# Designing a minibinder for a Propioniciclava WXG100 protein

The target is a WXG100 family type VII secretion target from Propioniciclava.

Target sequence: RKGPPGIINEQAKEHPLMSGMVGMDIAGVRQLSKLMLTKADEIDNAAKQITKQLNSVKWVGNDAQRFRNDWNGRHAAALRNVCDELRTAGKQAAKDADEQEKASA

Starting binder sequence: VKKRKSKAEREAIALALEELIEEAEESTGQDLEPDMVFEGDDLTITPADPDSGVAQYLARQLEAVYRRAMEAQ

Predicted complex (target, then binder):
Amino acid sequence: RKGPPGIINEQAKEHPLMSGMVGMDIAGVRQLSKLMLTKADEIDNAAKQITKQLNSVKWVGNDAQRFRNDWNGRHAAALRNVCDELRTAGKQAAKDADEQEKASA
Amino acid sequence: VKKRKSKAEREAIALALEELIEEAEESTGQDLEPDMVFEGDDLTITPADPDSGVAQYLARQLEAVYRRAMEAQ
Repeated sequence: RKGPPGIINEQAKEHPLMSGMVGMDIAGVRQLSKLMLTKADEIDNAAKQITKQLNSVKWVGNDAQRFRNDWNGRHAAALRNVCDELRTAGKQAAKDADEQEKASA
Repeated sequence: VKKRKSKAEREAIALALEELIEEAEESTGQDLEPDMVFEGDDLTITPADPDSGVAQYLARQLEAVYRRAMEAQ
């Protein structure tokens, strides 16, 4: 390894996020993992309930159609995107905690 | 000017992350109170305690979550 002096990227390249935080509280990181996954499920379920209710309620007119189009095409997608990324981050946090625990066992 | 998420979409994503931080504070009993600065498609989170490894980890994860959620279709 050459050891180039890259400021931010150097630490990310040599030290995974977990390693760059040596001494990380394993239990704390596991708690964060569960919170991220739980929050993603909560947001996902709320978005699904809104979509279901919009599809079943008798609301007509141009305003109703515009809101359905905006919700189905933009808002629900934005919420799903953040849910997906939270799930990715939560799974990574669980893996980071597991790897740290094995190294500390 | 390129196609980007609307203000409403950004606000929904930002609210979800702010709620997660509030839940983390309640669950851990810690006063995290990070500074969150939204600059377009980027989020910068500065933990109140910069020496807390858990808070720094959370900050970096949520910054990445925000950026990726803003980039996704």

All structures and binding outcomes here are computed predictions, not measurements.

## The binder's second helix

What does Q61R do, replacing a binder glutamine that only grazes target A89? The candidate is predicted to bind more tightly and becomes the parent sequence. The arginine lies against target M36 and Q92 and forms a salt bridge with D96, so its length and positive charge probably both contribute.

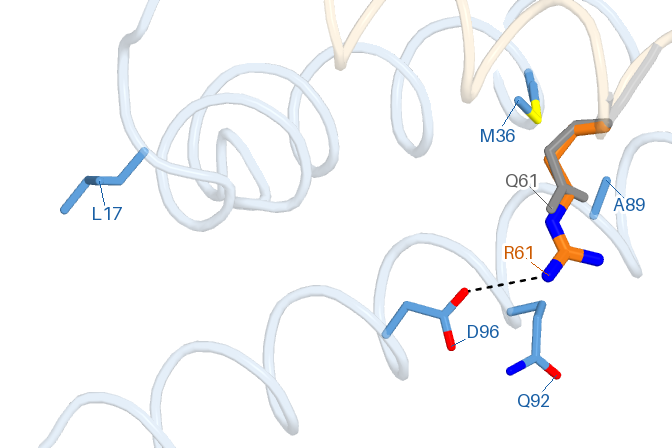
Q61R, with the old side chain gray, the new one orange, and target L17, M36, A89, Q92 and D96 blue. Dashes in these pictures mark polar contacts in a single prediction; a bond that most other predictions lack is treated as absent in the text.

How does A69V fare, where the binder's alanine rests against target N81 and V82? It comes out far behind in the prediction and is dropped. Valine also reaches target E85, but binder E9, A16 and A72 lose contacts. The branched side chain may wedge apart surfaces that alanine lets sit close.

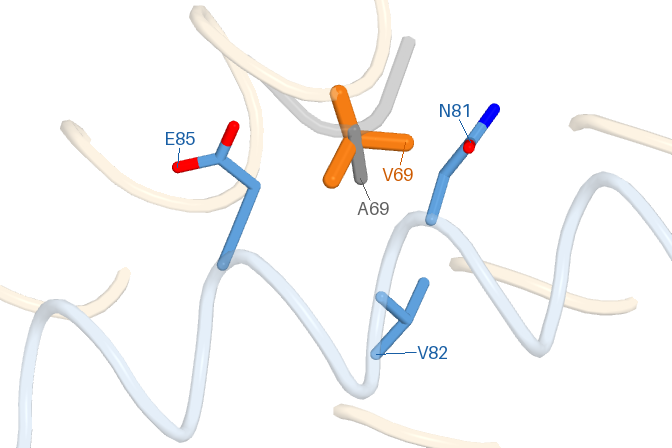
A69V beside target N81, V82 and E85.

What happens with E33R and V54L, when the binder's loop glutamate has no stable target contact and its valine meets target D25, G28 and L32? The pair is predicted to boost binding and joins the parent sequence. Leucine covers target G28, V29 and L32, while binder S27 and T28 gain contacts with target Q31, and binder Q30 hydrogen-bonds to target D25. Binder R33 finds no lasting partner, making the longer hydrophobic side chain at 54 the likelier cause, though it is not tested alone.

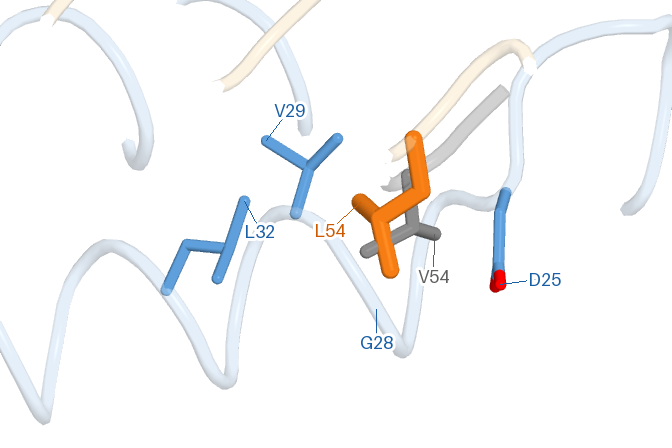
V54L among target D25, G28, V29 and L32.

What does A69V do in this new parent sequence, where alanine still touches target N81 and V82? It is again expected to hurt, though less severely, and alanine stays. Valine adds target E85 as before, while binder E9, A16 and L20 lose contacts, suggesting that bulk here disturbs the seating of the first helix.

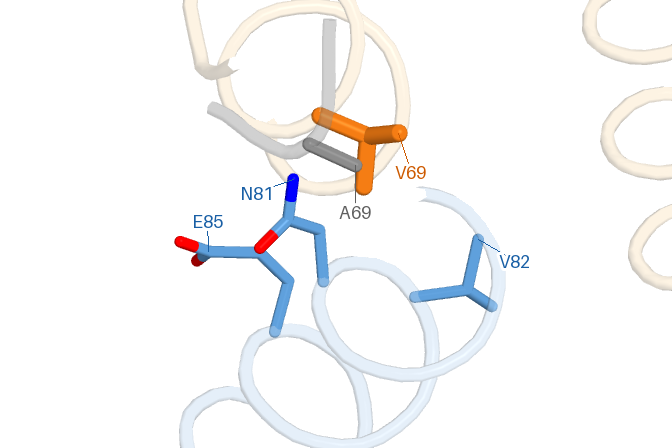
A69V in the updated parent sequence, with target N81, V82 and E85.

What comes of combining Y57N, V65N and R68Y? Binder Y57 lies against target V29, A93 and D96, hydrogen-bonding to the last; binder V65 meets target E85 and L86, and binder R68 also meets E85. The candidate is a far poorer predicted binder and is set aside. It cannot be placed reliably on the target. Small polar asparagines may sacrifice hydrophobic packing, and tyrosine removes a positive charge near E85, but these effects cannot be separated.

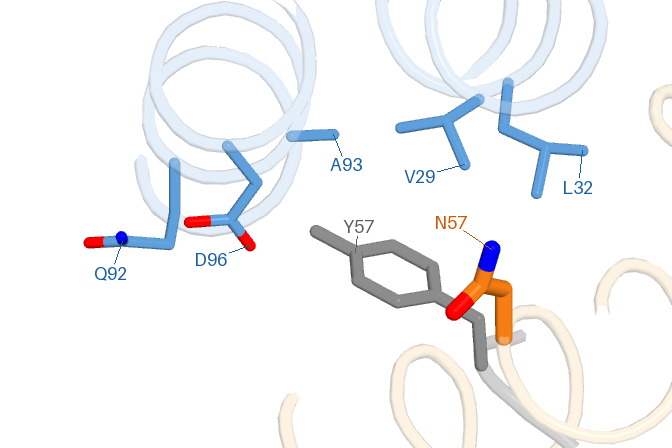
Y57N, with the candidate laid onto the earlier design's pose, near target V29, L32, Q92, A93 and D96.

## The first helix and the loop before it

How do A16G, E19L and L20F affect the binder's first helix? Its alanine touches target V82, its glutamate forms a salt bridge with target K39, and its leucine meets target L35, M36 and K39. The replacements are predicted to diminish binding and are not kept. Phenylalanine adds target L86 and the new leucine finds target I43, but glycine makes only faint contacts. Losing that salt bridge, along with glycine's tendency to loosen helices, may outweigh the added packing.

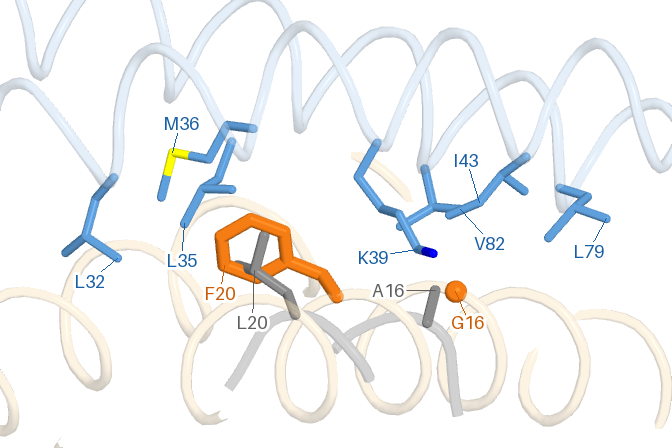
L20F and A16G, with target L32, L35, M36, K39, I43, L79 and V82.

What about K5Y, A16I and S27I together? The binder's loop lysine brushes target N81, its alanine touches target V82, and its serine hydrogen-bonds to target Q31. This candidate comes out ahead in the prediction and becomes the parent sequence. Tyrosine rests on target A78 and hydrogen-bonds to N81. Binder I27 keeps a backbone hydrogen bond to target Q31 and lies against Q31 and L35, whereas binder I16 makes only light contact. Binder E9 and A69 gain hydrogen bonds to target H75 and N81, respectively. Firmer anchoring at both ends of the helix may explain the joint gain.

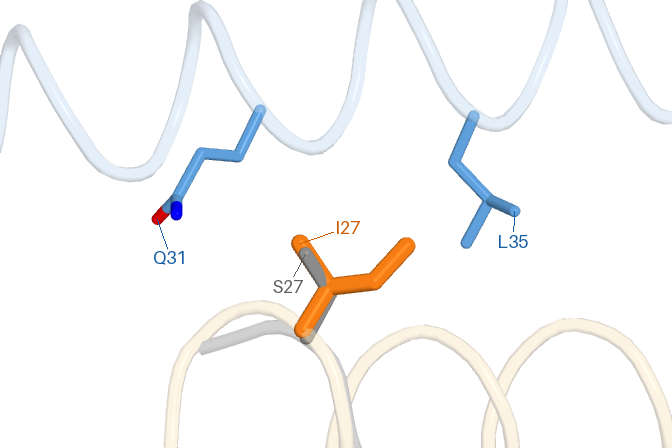
S27I next to target Q31 and L35.

What follows from K3Y and E39D, when the binder's loop lysine hydrogen-bonds to the backbone of target G73 and its strand glutamate has no regular target partner? Predicted binding is about the same, and the parent sequence stands. Neither new residue holds a target contact, which suggests that the lysine's bond contributes little.

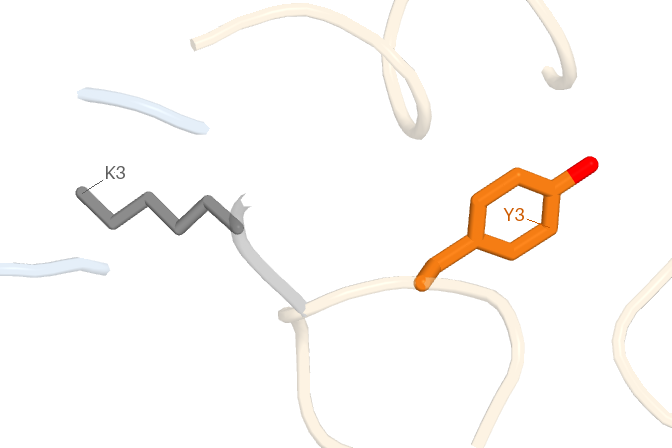
K3Y, with the old binder laid onto the new pose and no target residue close enough to draw.

## The second helix and the terminal loops

How does the binder respond to Y57F, L58M and R68F? Its tyrosine touches target V29 and A93 and hydrogen-bonds to D96, its leucine meets target L32, and its arginine lies along target E85. The candidate is predicted to bind much more weakly and is discarded. No dependable bound arrangement emerges. Losing the tyrosine hydroxyl or the arginine charge could matter beside these acidic target residues, although the methionine may also be responsible.

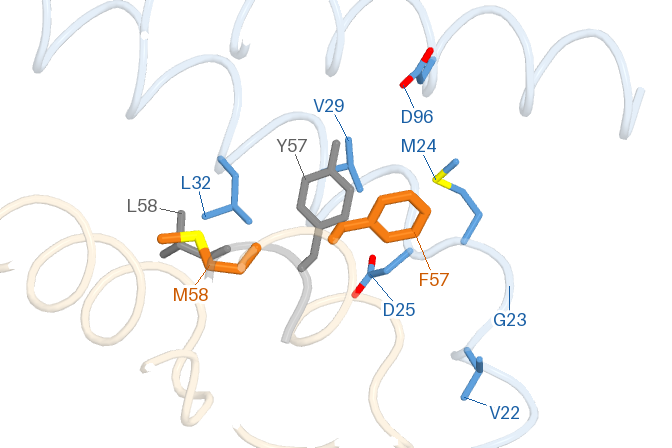
Y57F and L58M, with target V22, G23, M24, D25, V29, L32 and D96.

What does A72L do near the binder's C terminus, where a loop alanine touches target N81? It leaves predicted binding essentially unchanged and is not adopted. Leucine has no persistent target contact, so this position seems peripheral.

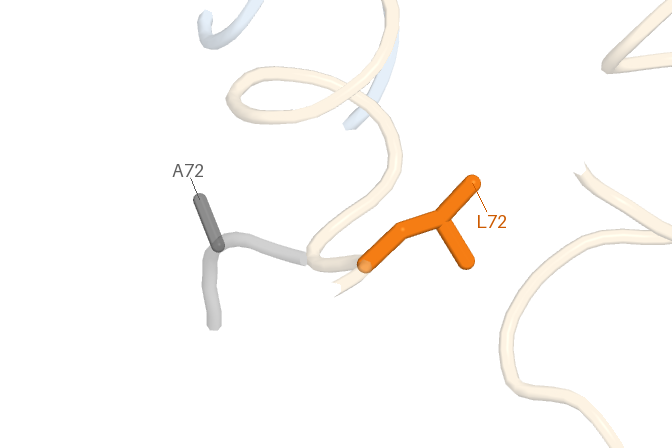
A72L, with the old binder laid onto the new pose and no target residue near enough to show.

What is the effect of Y5W with L54Y? Binder Y5 touches target A78 and hydrogen-bonds to N81, while binder L54 covers target G28, V29 and L32. The pair is expected to hurt greatly, so the parent sequence stays. Tryptophan meets target A77 and A78 without the hydrogen bond, and the new tyrosine only skims G28 and L32. Binder I27 and T28 also lose contacts with target Q31, hinting that a ring fits poorly at 54, though either replacement could contribute.

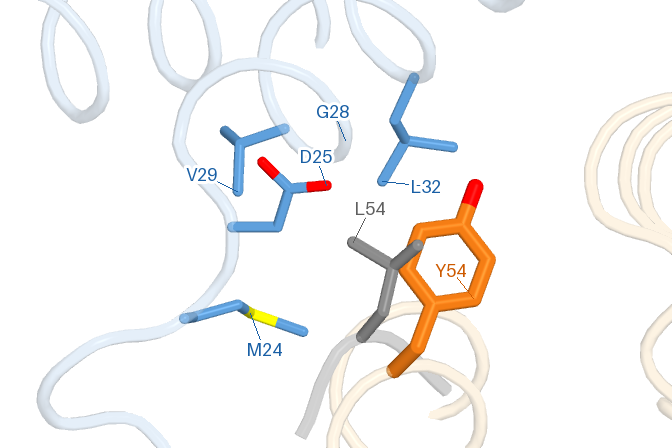
L54Y near target M24, D25, G28, V29 and L32.

And Y5G alone, which removes the binder side chain that meets target A78 and N81? The candidate is a poorer predicted binder and is dropped. Glycine makes no lasting contact, and the backbone hydrogen bond between binder A69 and target N81 disappears too. The tyrosine appears to steady this end of the interface, though glycine's flexibility may also play a part.

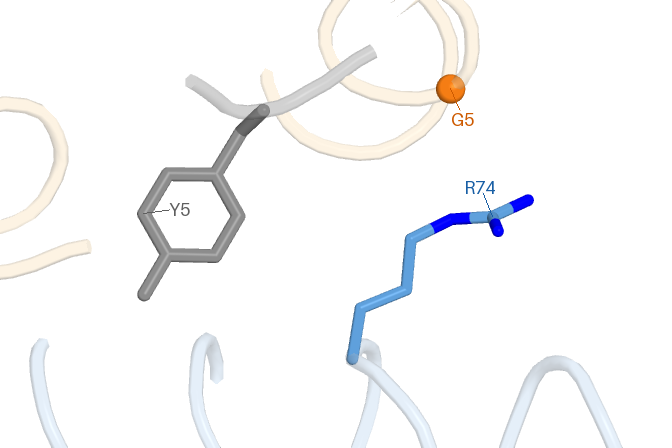
Y5G, with the old binder laid onto the new pose and target R74 drawn.

## The patch around target G28 and L32

Where do I27M and L54N leave the design? The binder's isoleucine contacts target Q31 and L35, and its leucine sits over target G28, V29 and L32. The candidate falls behind in the prediction and is not kept. Methionine retains both neighbors but loses the backbone hydrogen bond to Q31, while asparagine merely brushes target G23, M24 and D25. A polar amide probably suits the nonpolar patch less well, although its effect is not isolated.

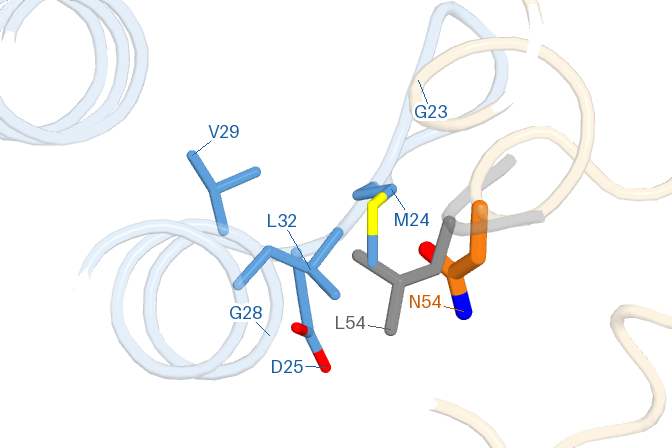
L54N with target G23, M24, D25, G28, V29 and L32.

What if L54K is the only replacement for the binder leucine over target G28, V29 and L32? It is predicted to diminish binding sharply, and leucine stays. The binder's position on the target becomes uncertain. The likely reason is the cost of burying a charge against nonpolar residues, which nearby target D25 apparently does not offset.

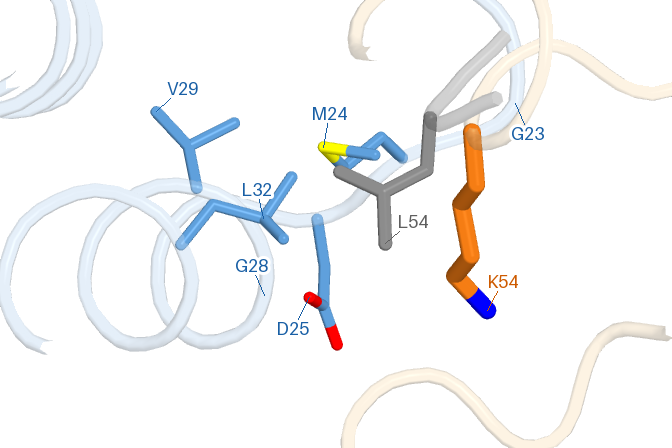
L54K with target G23, M24, D25, G28, V29 and L32.

How does I16Q combine with L54V? Binder I16 lightly touches target K39, I43 and L79, and binder L54 covers target G28, V29 and L32. Much weaker binding is predicted, and neither replacement is retained. Glutamine settles against K39 and I43, while valine meets target D25 and L32 but misses G28 and V29. Valine's shorter reach fits the earlier result at 54, though a polar glutamine beside I43 may add to the cost.

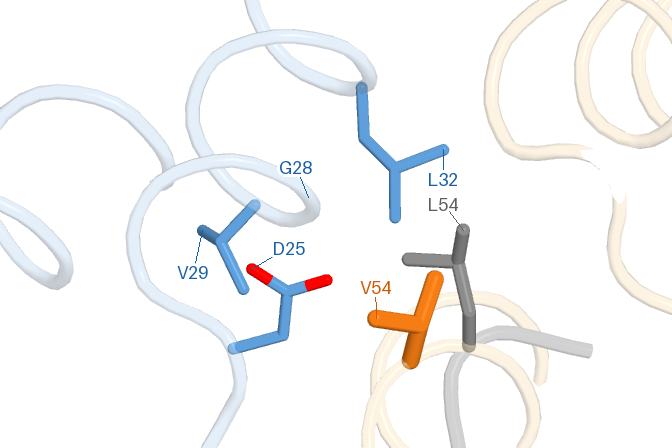
L54V among target D25, G28, V29 and L32.

## Contacts along both target helices

What do Y5R, R61Q and R68G do together? Binder Y5 engages target A78 and N81, binder R61 only grazes target Q92 and D96 in this parent sequence, and binder R68 rests on target E85. The combination is expected to hurt and is set aside. The new arginine keeps A78 without the hydrogen bond to N81, glutamine and glycine make only glancing contacts, and binder A69 loses its hold on N81. Several losses may add up, including positive charge near the target's acidic residues.

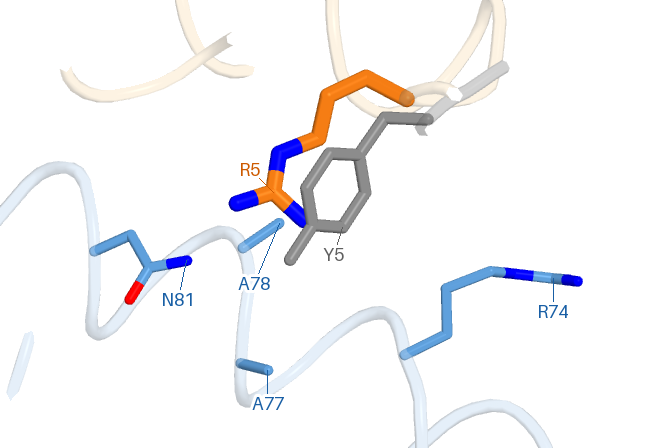
Y5R beside target R74, A77, A78 and N81.

What about I16L with I27V? Binder I16 brushes target K39, I43 and L79, while binder I27 lies against target Q31 and L35. The candidate comes out level in the prediction, so the parent sequence remains. Leucine stays in light contact with I43 and L79, and valine loses L35 but keeps Q31 and the backbone hydrogen bond. Both positions seem to tolerate similar aliphatic side chains.

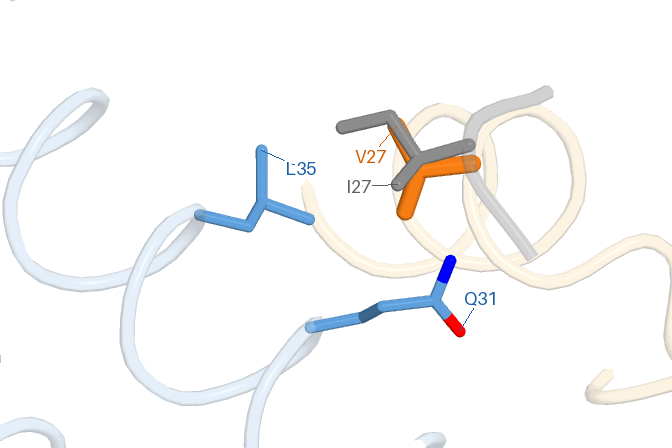
I27V next to target Q31 and L35.

## The whole interface

The best design carries K5Y, A16I, S27I, E33R, V54L and Q61R. It is predicted to bind far more tightly than the starting binder, and its interface is modelled with confidence.

Final binder sequence: VKKRYSKAEREAIALILEELIEEAEEITGQDLRPDMVFEGDDLTITPADPDSGLAQYLARRLEAVYRRAMEAQ

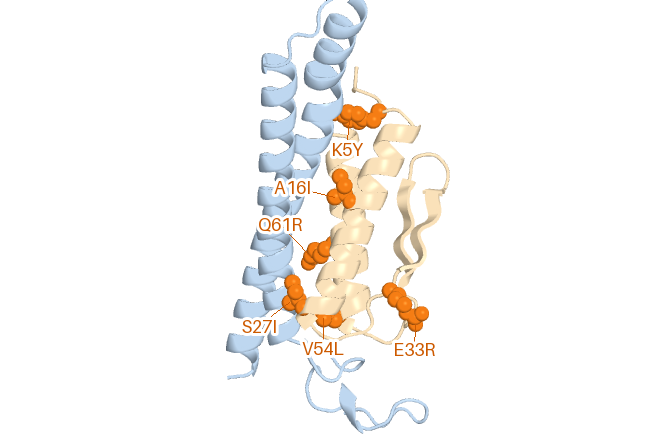
The final complex, with the target pale blue, the binder pale orange, and side chains that differ from the start as orange spheres.

What does this target want from a binder? On the binder's second helix, the predictions favor leucine at 54 over target G28, V29 and L32, arginine at 61 near target D96, and a small alanine at 69 against target N81 and V82. They also favor keeping binder Y57, L58, V65 and R68, although these are only tested in groups.

Elsewhere in the binder, they favor tyrosine at 5, which offers both packing and a hydrogen bond, and aliphatic residues at 16 and 27. Binder I13 and L20 supply hydrophobic contact in the model, while binder E9 and E23 form salt bridges with target R74 and K39. Binder positions 3, 39 and 72 appear indifferent to the replacements tried.

The predictions argue most directly against lysine at binder position 54, valine at 69 and glycine at 5. With less certainty, since other replacements accompany them, they also disfavor a shorter, polar or aromatic residue at 54, glycine within the helices, and removing the binder charges that face target K39 and E85.